Substitutions in a nanobody against a DUF1858 protein

The target is a bacterial DUF1858 domain-containing protein, and the sequence used may cover just one of its domains.

Target sequence: MAEKTADLNKTLYDLTTEHPEIIEVLFELGFMGVKNPVMRETHGKQMTVKTGCGHLGLDLGQVAATLRAKGYTVKQ

The site is mostly helical, with connecting loops. It offers leucine and methionine side chains, two histidines and several exposed backbone groups.

Starting nanobody: EVQLVESGGGVVQPGGSLRLSCAASGFTISSYQMYWYRQAAGIERELIASIFRSGFTLYVDSVKGRFTISRDNSENTMYLQMNSLRAEDTGLYYCASVRTVPRGGRLRAITYWGQGTLVTVSS

The two are predicted to dock like this:
């Protein structure tokens, strides 16, 4: 099992492909489209966690803290 | 006391148009993520369009170019303009509101649903 590193500069498509289990975590944070594979393959290739936070009105630091609490090493 | 009420569904011929409304109460519609989902018989509810707090919009490919999501903050109402309707667009259309709040030091999204409005596309 590879280390649980969440690079927030990667696209949502790449991040969820590398770490499929992160889909549920992102969905629980409010990234509702991430469970839809068509959205991952289209919009998810053009959006990162960082840009998504801007659109959703979420604080990136709090998102990073939530990911760390789920056992991820977070690269910002 | 969050409430979402969809309206504007009906029977329409292929190629036709409908405008769905989602009237919100108990919160300010522009402060949260807003979504349209649909559910056809025998299929799980699917996300079709979203409008983010920023105003940024996303669509699944099957509706892109035909459907337009929008909101009117003065009426606290979200809309879905559906053009060039097809038989496969038939289904129960739901609006949803997503609020992401801190809970125990972690962020967690909470989703509220309307009851749905039926769209039937048939000749």
């Amino acid at each position: 099992m590879a280390e649980k590193t969440a690079d927030l500069n990667k696209t949502l498509y790449d991040l969820t492909t590398e770490h499929p289990e992160i889909i549920e975590v992102l969905f629980e944070l409010g990234f509702m489209g991430v469970k839809n594979p068509v959205m991952r393959e289209t919009h998810g290739k053009q959006m990162t966690v960082k840009t998504g936070c801007g659109h959703l009105g979420l604080d990136l630091g709090q998102v990073a803290a939530t990911l760390r609490a789920k056992g991820y090493t977070v690269k910002q | 006391e969050v409430q979402l009420v969809e309206s504007g569904g009906g029977v329409v011929q292929p190629g036709g148009s409908l405008r769905l409304s989602c009237a919100a109460s108990g919160f300010t519609i522009s402060s949260y993520q807003m979504y349209w989902y649909r559910q056809a018989a025998g299929i799980e509810r699917e996300l079709i369009a979203s409008i983010f707090r920023s105003g940024f919009t996303l669509y699944v490919d099957s509706v892109k170019g035909r459907f337009t999501i929008s909101r009117d903050n003065s009426e606290n109402t979200m809309y879905l303009q559906m053009n060039s309707l097809r038989a496969e667009d038939t289904g129960l259309y739901y609006c949803a509101s997503v609020r992401t709040v801190p809970r125990g030091g972690r962020l967690r999204a909470i989703t509220y649903w309307g009851q749905g409005t039926l769209v039937t596309v048939s000749s």

Numbering is sequential along each chain and follows no antibody scheme. All structures and outcomes here are computed, not measured. Each variant is built on and compared with the reference, the best design so far, which is initially the starting nanobody.

1. Y59W+L107F. The backbone of binder Y59 in CDR2 hydrogen-bonds to target H43. Binder L107 in CDR3 sits against target L29, Q62 and V63, with a backbone hydrogen bond to T66. The variant is a far poorer predicted binder and is dropped. No reliable pose emerges, so crowding by the larger rings is only a possibility, and this pair cannot show which substitution is responsible.

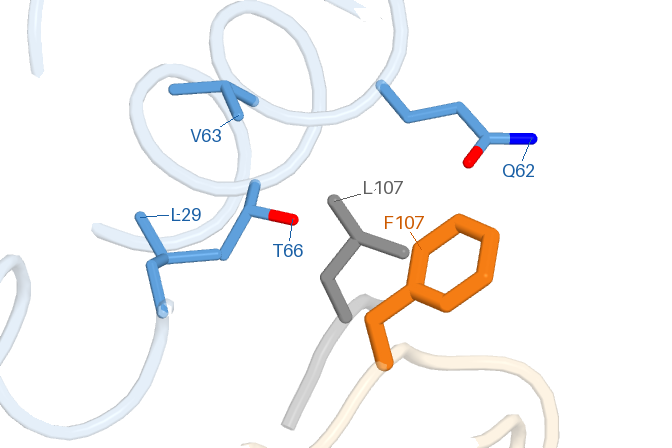
L107F beside target L29, Q62, V63 and T66, with the old side chain in gray, the new one in orange and target residues in blue. These views use one predicted model apiece and draw its polar contacts as dashes; a bond that most other predictions lack is treated as absent in the text.

2. L107Y. This replaces only the leucine lying against target L29, Q62 and V63. The modelled interaction gets much weaker, and the reference stays. The complex is too uncertain to read contacts from, but a long, rigid phenol may fit badly where a smaller aliphatic side chain sat.

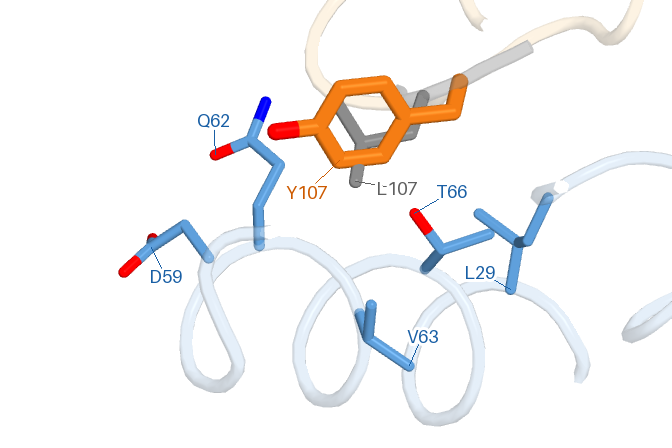
L107Y with target L29, D59, Q62, V63 and T66.

3. L107I+R108K. The same leucine changes along with its CDR3 neighbour R108, which only grazes target E28. The pair is inferior by the score and is set aside. There is no dependable pose. Isoleucine branches closer to the backbone than leucine, so shape may matter here, though the lysine could also contribute.

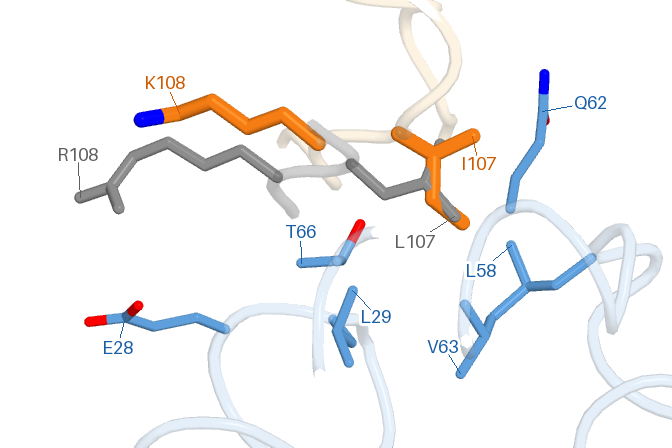
L107I+R108K with target E28, L29, L58, Q62, V63 and T66.

4. T111I. Binder T111 in CDR3 makes marginal contact with target M32. The variant is a better predicted binder and becomes the reference. I111 rests against both target F27 and M32, and covering this hydrophobic patch probably explains the gain. It comes despite losses in CDR2: binder R53 gives up its hydrogen bond to the target G57 backbone, and binder S54 loses its packing and backbone-to-backbone bond with target H55.

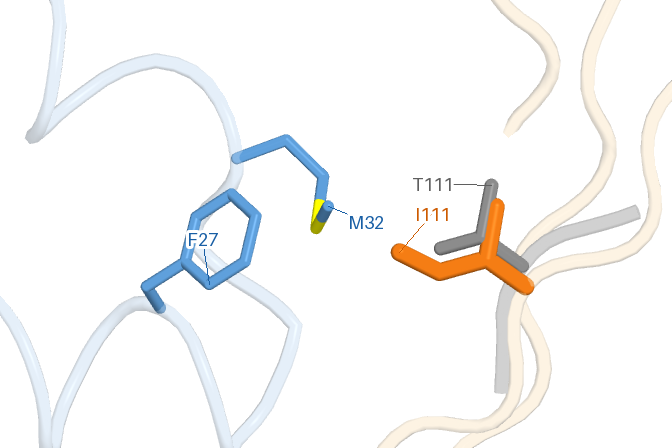
T111I with target F27 and M32.

5. T100W. In CDR3, binder T100 hydrogen-bonds to the backbone of target L29 and lies against target L58. The result is far inferior by the score, so threonine stays. The nanobody cannot be placed with confidence. Tryptophan lacks the hydroxyl and is probably too bulky to sit so near the target backbone.

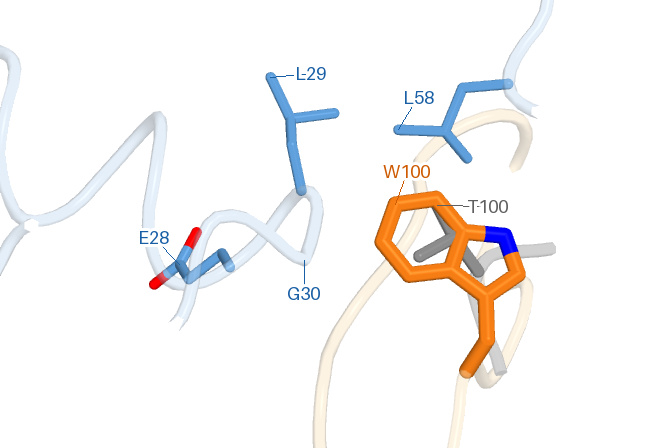
T100W with target E28, L29, G30 and L58.

6. F52A. The ring of binder F52 in CDR2 leans on target H55 and L56. With alanine the modelled interaction gets far weaker, and the substitution is discarded. No trustworthy pose results. A lone methyl group plausibly leaves those two target residues uncovered.

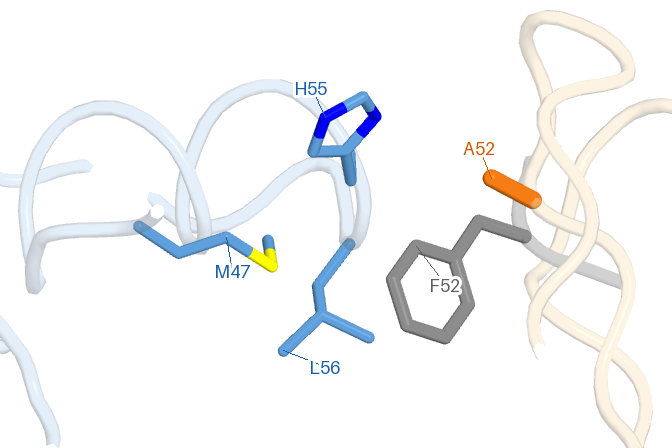
F52A with target M47, H55 and L56.

7. L107F. Phenylalanine, now on its own, replaces the leucine that meets target L29, Q62 and V63. This is a much poorer predicted binder, and the reference holds. Again the pose is unresolved. Since phenylalanine and tyrosine both fare badly, the ring's bulk or flatness is a likelier cause than tyrosine's hydroxyl.

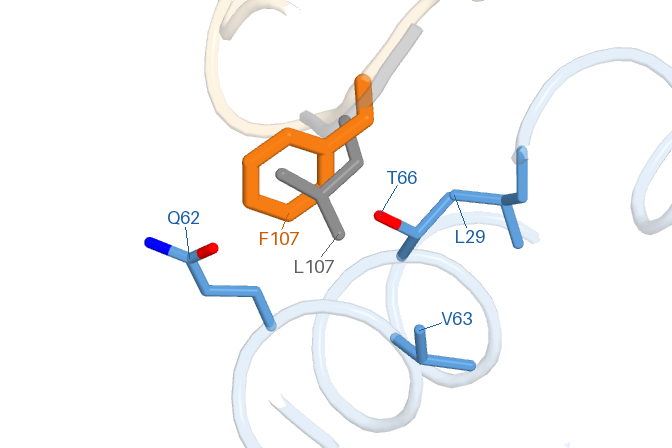
L107F with target L29, Q62, V63 and T66.

8. R53K+S54D. Both CDR2 residues hydrogen-bond to target H55, R53 doing so from backbone to backbone. The modelled interaction gets stronger, and both substitutions join T111I in the reference. K53 only brushes target H55, L56 and G57, while D54 keeps a hydrogen bond to H55 and adds packing against it. A carboxylate is a good partner for a histidine NH, which may explain the gain, but the two effects are not separated.

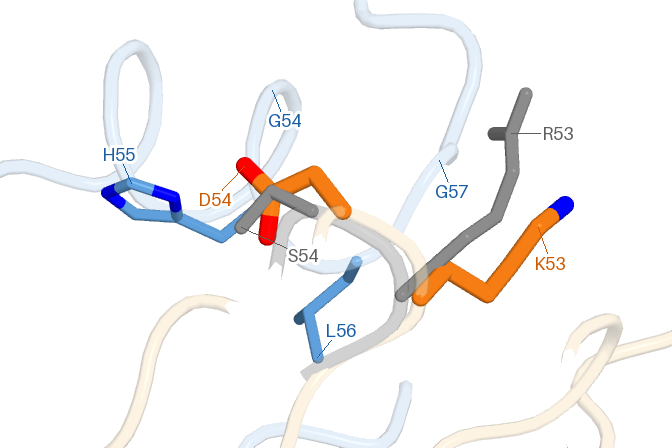
R53K+S54D with target G54, H55, L56 and G57.

9. P102R. Binder P102 in CDR3 scarcely reaches target Q62. The variant is level by the score and is not kept. Arginine packs against Q62, while binder R106 loses its packing on target T66, so the two changes may cancel.

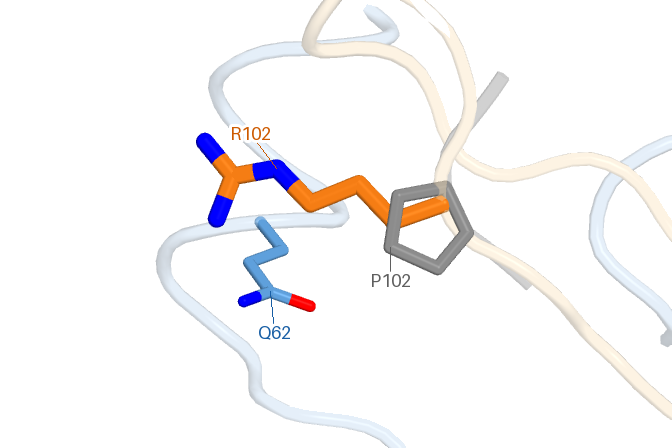
P102R with target Q62.

10. D54L. Binder D54 both hydrogen-bonds to target H55 and presses against it. Leucine gives a far poorer predicted binder, so aspartate remains. L54 finds no consistent contact with the target. Serine and aspartate can each hydrogen-bond to the histidine through their side chains and leucine cannot, which suggests that this position needs a small polar group.

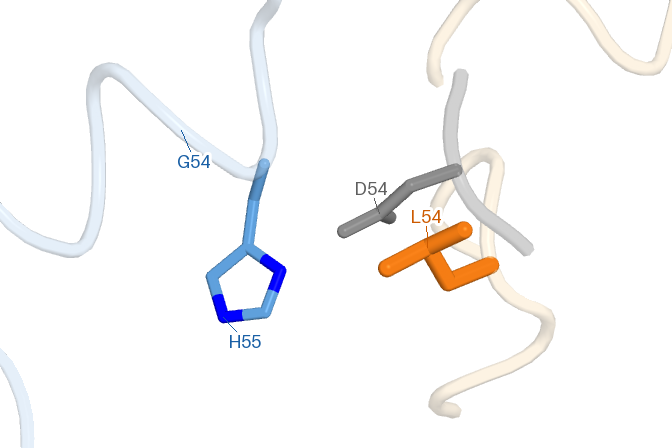
D54L with target G54 and H55.

11. P102S. Serine replaces the proline that skims target Q62. Predicted binding is about the same, and the reference is unchanged. S102 touches Q62 just as lightly, and binder R106 again loses its packing on target T66. With no new contact to offset it here, that packing seems to matter little.

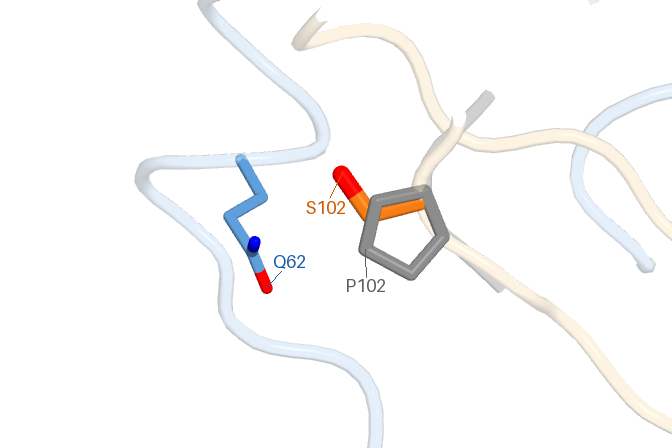
P102S with target Q62.

12. Q33N. In the reference, binder Q33 in CDR1 rests on target L56. The variant is superior by the score and becomes the reference. N33 keeps that packing and adds a hydrogen bond to the L56 backbone. Being one methylene shorter probably puts the amide in a better position to make this bond.

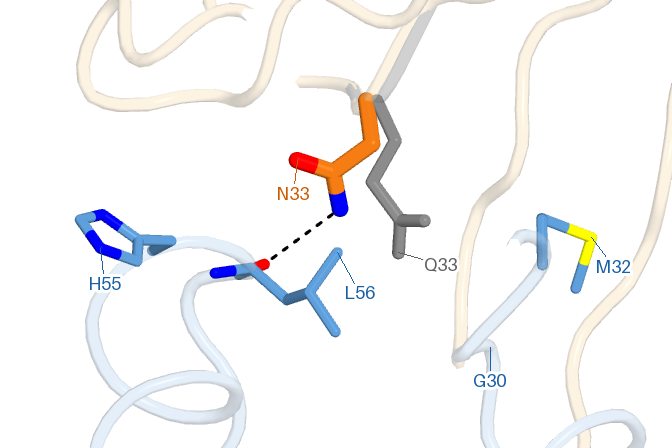
Q33N with target G30, M32, H55 and L56.

13. F52P+R106I. Binder F52 covers target H55 and L56. Binder R106 in CDR3 lies along target T66 and A69, hydrogen-bonds to the A69 backbone and sits near the like charge of target K70. The modelled interaction is essentially unchanged, and neither substitution is carried forward. P52 still contacts H55 and L56, while I106 retains only T66. Proline's ring may supply packing that alanine could not, although the two substitutions could be offsetting each other.

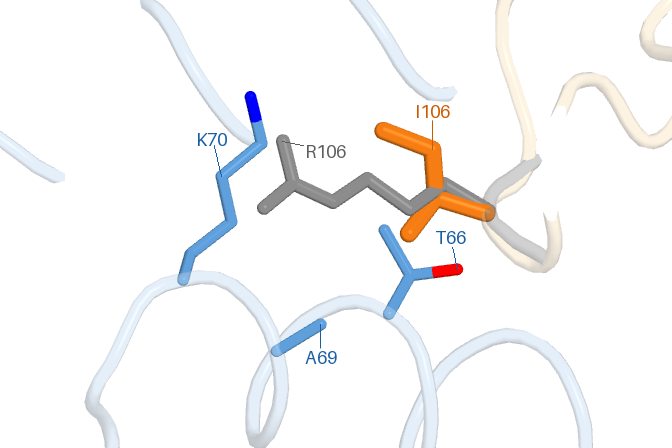
R106I with target T66, A69 and K70.

14. P102R. This substitution recurs on the reference containing N33, where P102 still makes slight contact with target Q62. The variant is neither a better nor a poorer predicted binder, and proline stays. This time arginine hardly touches Q62, consistent with a tolerant position at the edge of the interface.

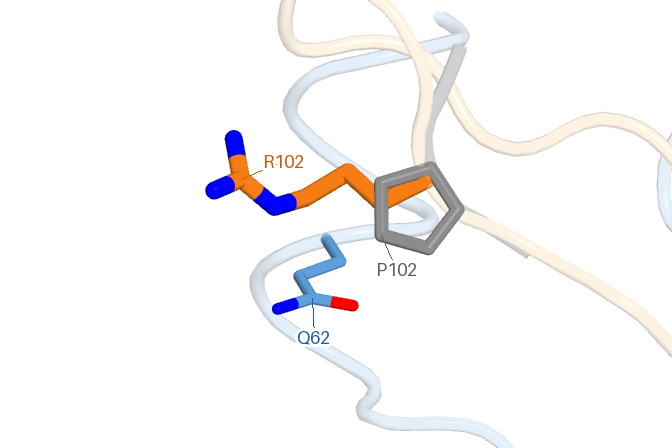
P102R with target Q62.

15. R106I. Only the arginine next to target T66, A69 and K70 changes. By the score the variant roughly ties with the reference, which is retained. I106 packs against T66 and A69 without the hydrogen bond or the charge. Relief of repulsion from K70 may balance the lost bond, or both may be minor. The result also suggests that F52P was close to neutral in variant 13.

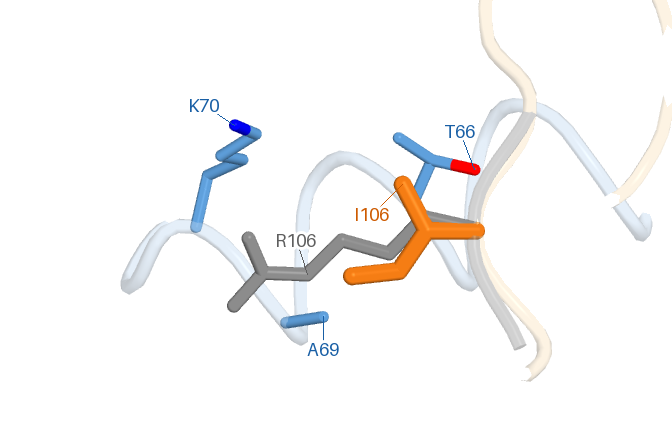
R106I with target T66, A69 and K70.

16. V98T+R106I. Binder V98 in CDR3 contacts target M32, and R106 lies by target T66, A69 and K70 as before. The modelled interaction holds about steady, and the pair is not adopted. T98 still meets M32, and I106 meets T66. Threonine has nearly the shape of valine, which probably preserves the fit.

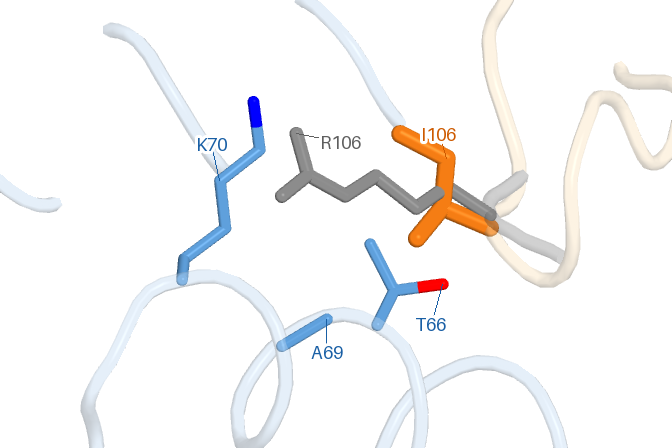
R106I with target T66, A69 and K70.

The best design is variant 12, which carries Q33N+R53K+S54D+T111I. It is a far better predicted binder than the starting nanobody, and its interface is modelled with confidence.

Final nanobody: EVQLVESGGGVVQPGGSLRLSCAASGFTISSYNMYWYRQAAGIERELIASIFKDGFTLYVDSVKGRFTISRDNSENTMYLQMNSLRAEDTGLYYCASVRTVPRGGRLRAIIYWGQGTLVTVSS

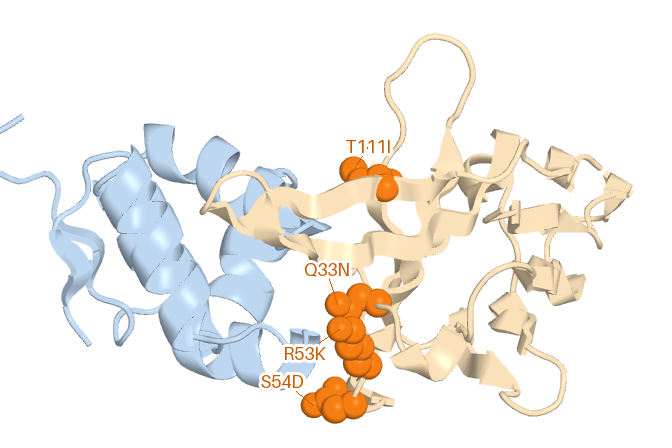
The whole final complex, with the target in pale blue, the binder in pale orange and the side chains that differ from the start as orange spheres.

Against this target, the predictions favor aliphatic side chains of fitting size on the hydrophobic patches: leucine at binder 107 against target L29, Q62 and V63, and isoleucine at binder 111 over target F27 and M32. They favor short polar side chains where hydrogen bonds are available: asparagine at binder 33 for the target L56 backbone, threonine at binder 100 for the target L29 backbone, and aspartate at binder 54, introduced together with K53, for target H55. Binder 52 appears to need enough surface to cover target H55 and L56, which phenylalanine provides and proline seems to match.

Binder Y35, L47, F56, L58 and V60 add packing, and the backbones of binder Y59 and A109 bond to target H43 and E28 respectively, but none of these positions is varied alone. Binder 102 and 106 tolerate the replacements tried, and 98 accepts threonine alongside R106I. The predictions argue against aromatic rings at binder 107, tryptophan at 100, alanine at 52, leucine at 54 and, less severely, L107I+R108K.